The target is an archaeal elongation factor Tu-type domain-containing protein.

Target sequence: MVYPGRLLYLKDHTFRAKGPAIVGMRVVAGRVHIGQRIMKLDGTPVGQIKSLRTRDSEDVKQGVEGDELAVAVRGPTVGRHIEELDEFYVDVPESHAKRLKNIELDSKEQEILDELIKLHRKENHFWGR

Starting minibinder: MSNSMTREEFQELAGELIAEAVAEAKAAKTEEEKQRIYKNASNTIKNAAGWFGMTEEDEEEALEQLKRRMERV

Predicted structure:
Amino acid sequence: MVYPGRLLYLKDHTFRAKGPAIVGMRVVAGRVHIGQRIMKLDGTPVGQIKSLRTRDSEDVKQGVEGDELAVAVRGPTVGRHIEELDEFYVDVPESHAKRLKNIELDSKEQEILDELIKLHRKENHFWGR
Amino acid sequence: MSNSMTREEFQELAGELIAEAVAEAKAAKTEEEKQRIYKNASNTIKNAAGWFGMTEEDEEEALEQLKRRMERV
């Protein structure tokens, strides 16, 4: 199950600009997992999370609210597609969004899910029904 | 991949960060802007060294290299 998440690209944490981009992020709400896709807050696709690493140099599969992680993202180039202080949503697949409607989410997770549905419905009015 | 970065991989990463800082500093219009660029690059190298498990010696070498190259701008 892909759960909602929101990430902040931290200042002074651009470790590699591309191939993949490696940048420091904070999980500001919800959660994030390797393999997930992320998008800008306006719905623009960014790329796929390839790895997450803690400040103790440990690879982890998931981050939760409050974590700061070095995130490798396939797809974007820093300075072209993403910049410091950008924020991102975890892009929840449509099938998972439908299932999440039947699960009790916390208020921050629910807010992110509502925004994801709104953004996707700009292109597909019935997305997530 | 490995939980740490090799010394050679870190040196390449730091070299790229330094080159970008130098390029930005050459375009800077004030000494204040140059100092901000230097500080940001220094912080980024420190953050990278910590996250990728580099020794204090590796970090210090990269920071000294940044200092020398920025002084020429």

All structures and effects on binding described here are computed predictions, not measurements.

## Mutant 1

S2R/T44M/W51F seems to enhance predicted affinity greatly and becomes the incumbent. The pose shifts. In the binder's N-terminal loop, Arg2 gains a salt bridge to target Asp56. In helix 2, Met44 trades threonine's contacts with target Asp12 for packing along Thr14 to Ala17. Phe51 loses tryptophan's hydrogen bonds but still packs against target His13, Thr54, Arg55, Leu69 and Ala70, and adds Phe15. Binder Glu16 and Glu20 now pair with target Arg16. No single change can be credited.

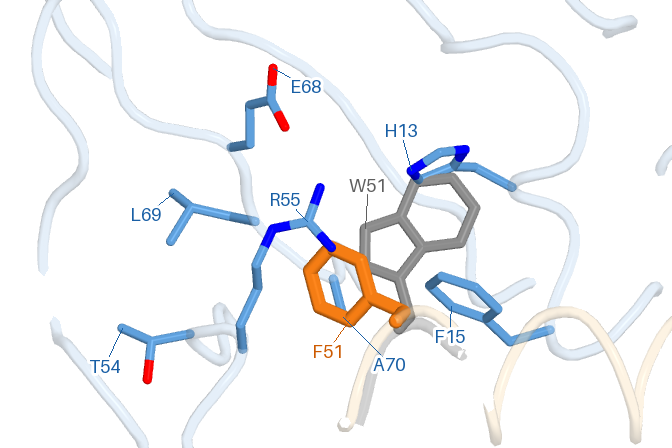
W51F near target His13, Phe15, Arg55 and Leu69, with the old side chain gray, the new one orange and target residues blue. The close-ups each come from a single predicted structure, whose polar contacts are dashed; some don't hold up in repeat predictions, and the text doesn't count them.

## Mutant 2

E24K/N47K/F52M appears highly detrimental to predicted binding. No reliable pose emerges. In the incumbent, Glu24 lies near target Lys18, Asn47 hydrogen-bonds to the target's Thr14 backbone, and Phe52 rests on target Arg55, Ser57 and Ala70. Two added lysines may suit this partly basic surface poorly.

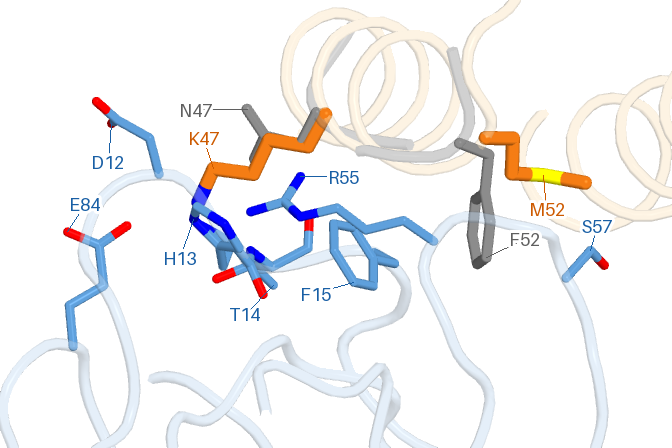
N47K/F52M overlaid on the incumbent's pose, near target Thr14, Phe15, Arg55 and Ser57.

## Mutant 3

When M1H is introduced into the incumbent, predicted binding holds steady, and Met1 is kept. Histidine loses methionine's packing against target Glu58, suggesting that this terminal contact contributes little.

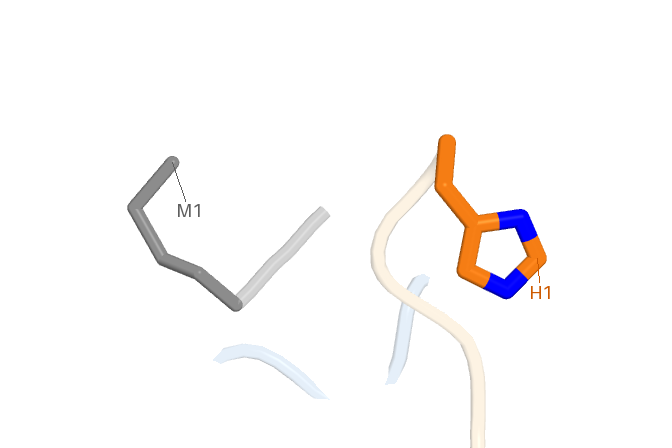
M1H, with no target residue close enough to draw.

## Mutant 4

For M5H/M44W/N47Y, predicted affinity worsens sharply. His5 loses an already marginal loop contact. The pose shifts, with Trp44 reaching target His13, Glu68 and Leu69, and Tyr47 packing on target Phe15, Arg55 and Ala70. The binder loses Asn47's hydrogen bond and Glu20's salt bridge, so the larger rings may gain their contacts by displacing a better arrangement.

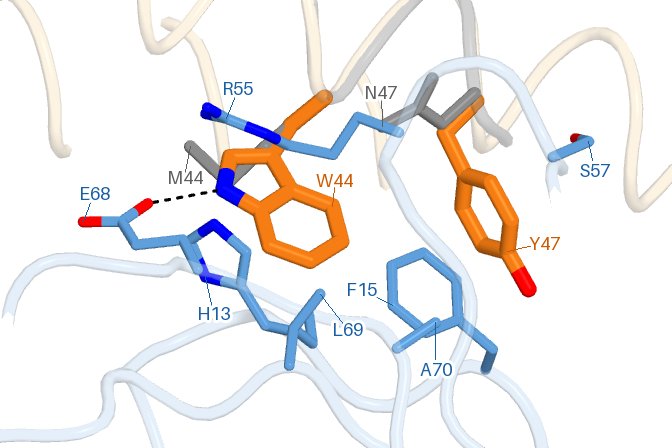
M44W/N47Y near target His13, Phe15, Arg55 and Glu68.

## Mutant 5

In this binder, R2K/E20D/M44I is predicted to impair binding severely. Asp20 preserves the salt bridge to target Arg16, but Lys2 only grazes target Asp56. Ile44 touches just Phe15 of the four target residues that methionine covers, plausibly because its branched side chain has less reach.

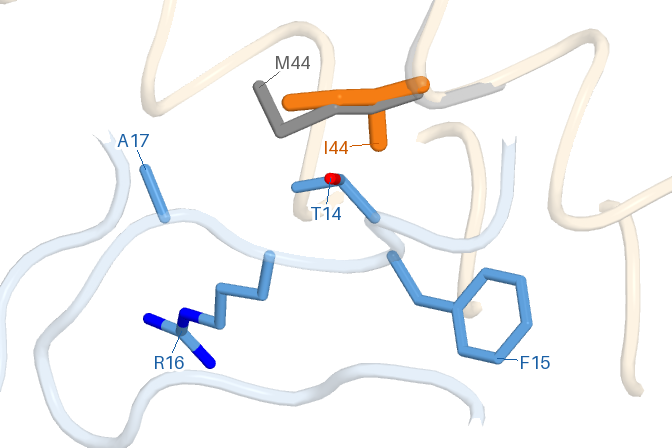
M44I beside target Thr14, Phe15, Arg16 and Ala17.

## Mutant 6

E16D seems to leave predicted affinity intact and is not adopted. The shorter acid in helix 1 gives up the salt bridge to target Arg16. That pairing appears dispensable, perhaps because binder Glu20 engages the same arginine.

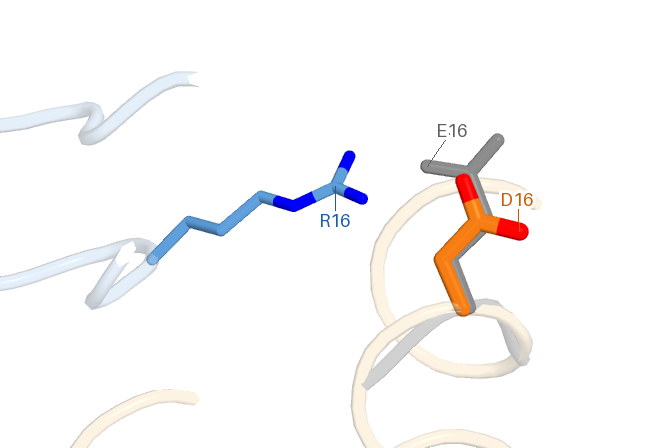
E16D beside target Arg16.

## Mutant 7

M1Y/E20W/F52I appears very damaging to modelled binding. The complex cannot be placed with confidence. Beyond altering the tolerant first position, the changes remove the acid facing target Arg16 and the ring lying on target Arg55, and either loss could matter.

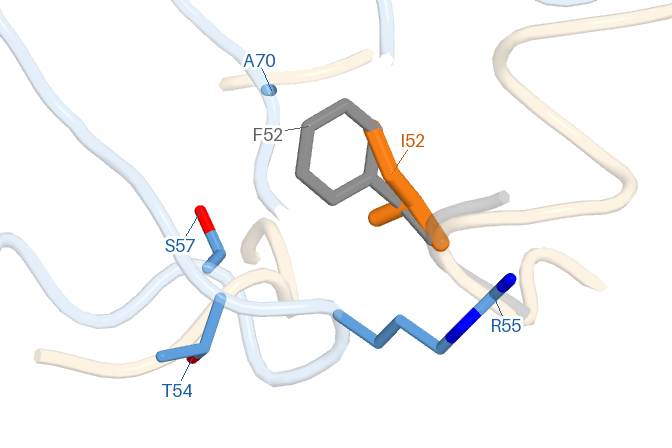
F52I overlaid on the incumbent's pose, near target Thr54, Arg55, Ser57 and Ala70.

## Mutant 8

With M1Q, predicted binding is essentially unchanged, and the incumbent stands. Like histidine, glutamine makes no lasting contact with target Glu58, again suggesting that methionine's packing is expendable.

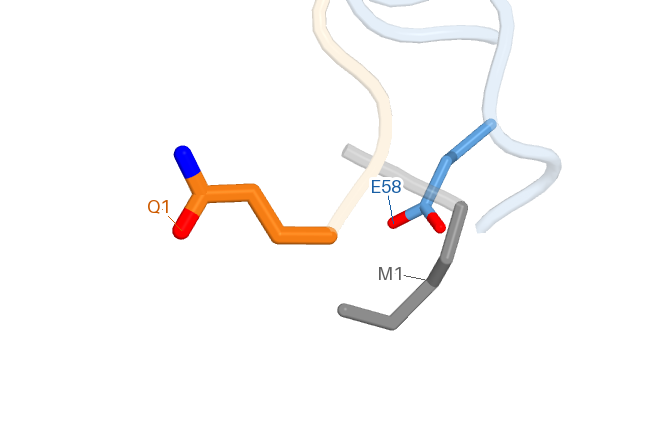
M1Q with target Glu58.

## Mutant 9

For E16H/E20M/E24S, computed affinity falls steeply. None of the new helix 1 residues holds a target contact, and both salt bridges to target Arg16 disappear. The pose shifts, and binder Met44 leaves target Thr14 and Phe15. Losing one bridge is tolerated in E16D, but losing both may unmoor the helix.

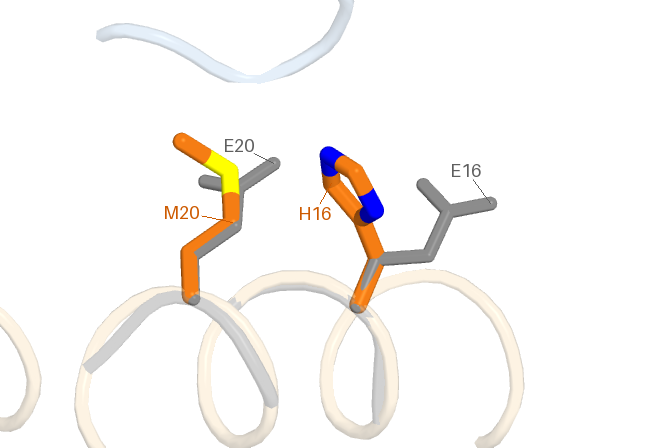
E16H/E20M, with no target residue close enough to draw.

## Mutant 10

Introduced alone, S4G improves predicted binding and is carried forward. Serine scarcely meets target Asp56, whereas glycine forms a backbone-to-backbone hydrogen bond with it. Binder Arg2 now packs on target Ser57 and Glu58 and hydrogen-bonds to the Ser57 backbone. Glycine's flexibility and small size probably let the two loops lie closer.

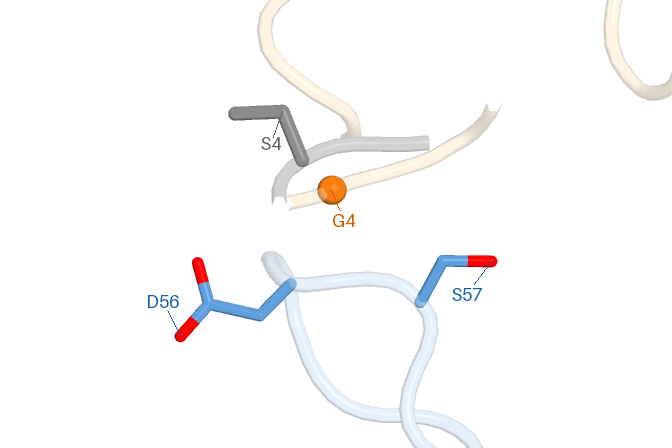
S4G beside target Asp56 and Ser57.

## Mutant 11

R2T/N47Y/F51Y seems to diminish predicted affinity greatly. No dependable pose is found. The changes remove Arg2's long reach and Asn47's amide, which bonds to the target backbone at Asp12 and Thr14. They also add a hydroxyl to the ring packed against target Leu69 and Ala70, where it might lack a partner.

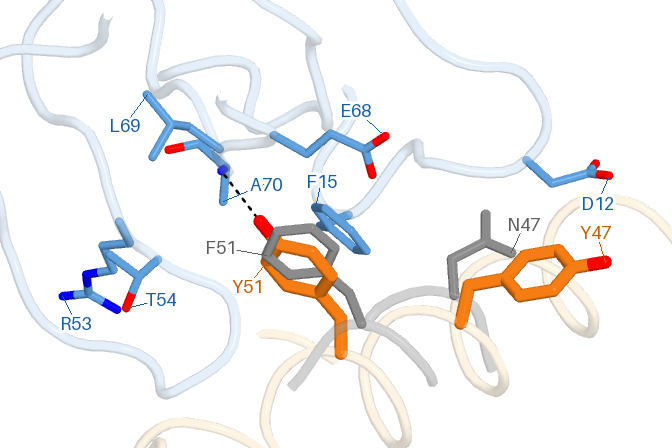
N47Y/F51Y near target Asp12, Phe15, Leu69 and Ala70.

## Mutant 12

R2T/M44Q/N47D appears strongly unfavorable for predicted binding. Thr2 loses hold of the target loop, and polar Gln44 merely brushes the stretch that methionine packs against. Asp47 keeps the hydrogen bond to the target's Thr14 backbone but loses that to Asp12, whose negative charge may repel it.

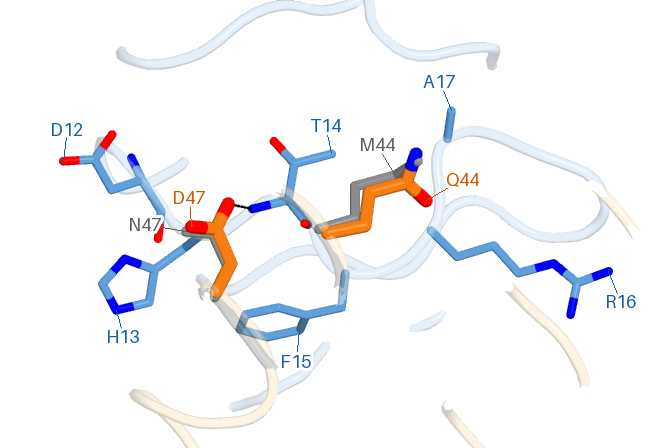
M44Q/N47D near target Asp12, Thr14, Phe15 and Arg16.

## Mutant 13

When E16L/L17P/K39Q is introduced, predicted binding improves, giving a new incumbent. Leu16 replaces a salt bridge with packing on target Arg16, which binder Glu20 now also packs against. Pro17 gives up leucine's contact with that arginine and only skims target Phe15. Position 39, in helix 2, has no stable target contact before or after. The contacts do not clearly explain the gain, particularly as proline usually strains a helix.

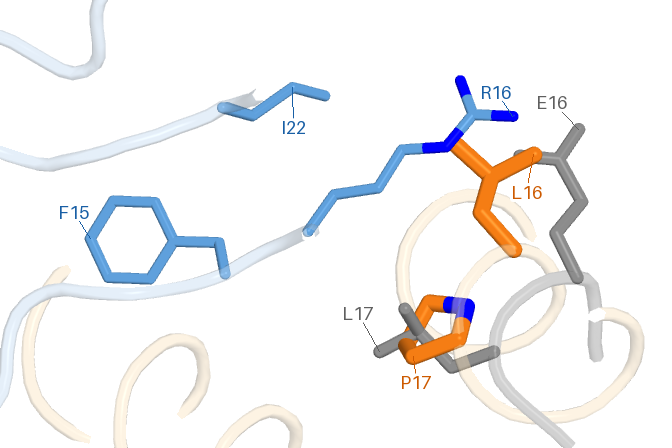
E16L/L17P near target Phe15, Arg16 and Ile22.

## Mutant 14

For R2Q/N47S/A48L, predicted affinity declines. Gln2 loses arginine's contacts with target Asp56 to Glu58. Ser47 hydrogen-bonds to the target backbone at Asp12 instead of Thr14, and Leu48, though larger than alanine, still packs only on target Phe15. Binder Glu20 also releases target Arg16, so the loss may have several sources.

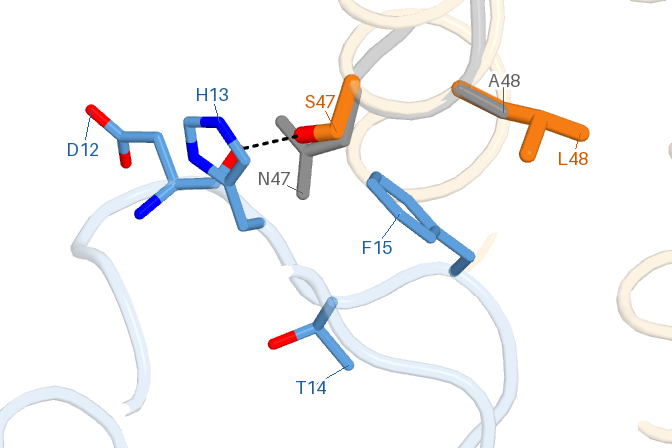
N47S/A48L near target Asp12, Thr14 and Phe15.

## Mutant 15

L16M has no appreciable effect on predicted binding, and leucine stays. Both side chains pack on target Arg16, whose aliphatic stem presumably accepts either.

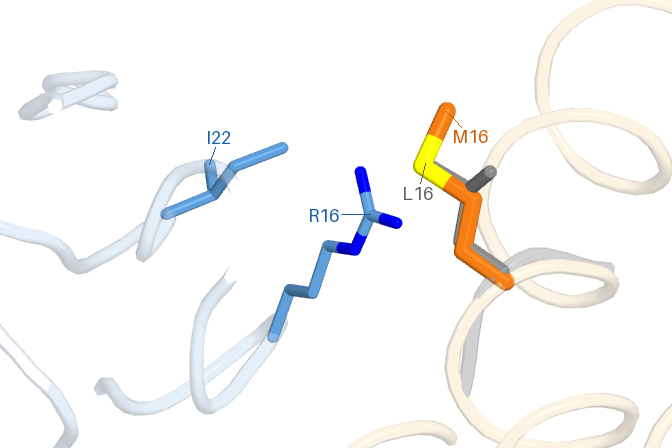
L16M near target Arg16 and Ile22.

## Mutant 16

R2Q/E9R/L16W seems to reduce predicted affinity drastically. Gln2 again makes no lasting contact, and Arg9, in helix 1, brings positive charge close to target Arg53. Trp16 still packs on target Arg16, but binder Glu20 switches from that arginine to target Lys18, possibly crowded out by the larger ring.

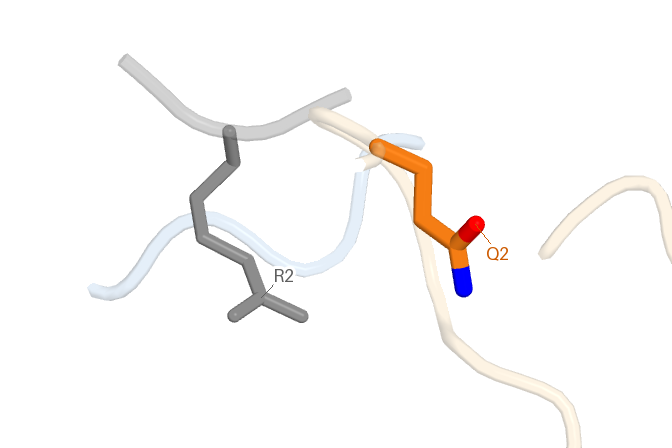
R2Q, with no target residue close enough to draw.

## Final design and target preferences

The best design is mutant 13, which carries S2R/S4G/E16L/L17P/K39Q/T44M/W51F. It has a confidently modelled interface and is predicted to bind far better than the starting design.

Final sequence: MRNGMTREEFQELAGLPIAEAVAEAKAAKTEEEKQRIYQNASNMIKNAAGFFGMTEEDEEEALEQLKRRMERV

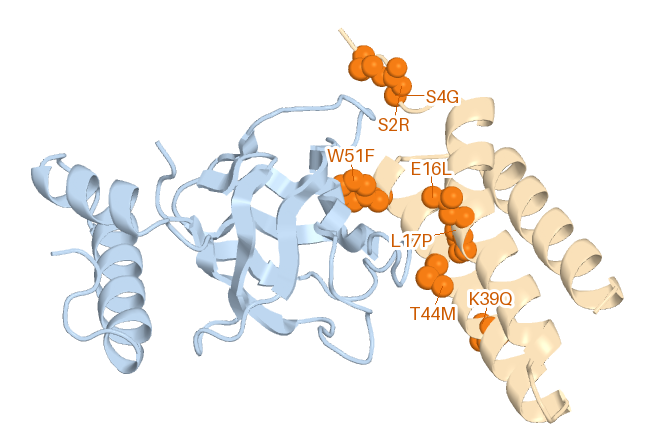
The final complex, with the target pale blue, the binder pale orange and side chains that differ from the start as orange spheres.

The predictions favor a largely hydrophobic face on binder helix 2. Long, unbranched Met44 lies along target Thr14 to Arg16, Ala48 meets target Phe15, and Phe51 sits among target His13, Phe15, Leu69 and Ala70, with Phe52 on target Arg53, Arg55 and Ser57. Binder Asn47 adds a neutral hydrogen bond to the target backbone.

On one flank, the target's Asp56 to Glu58 loop favors binder Arg2 and Gly4, the glycine being the only gain traced to a single change. On the other, target Arg16 favors an acid at binder position 20, with leucine or methionine alongside at 16. Binder position 1 is permissive.

The predictions argue against replacing Arg2, Asn47 or the two phenylalanines, placing bulky, branched or polar residues at 44, removing the charge at 20, and putting positive charge near target Arg53. These cautions all come from combined changes, so the cost of each alone remains uncertain.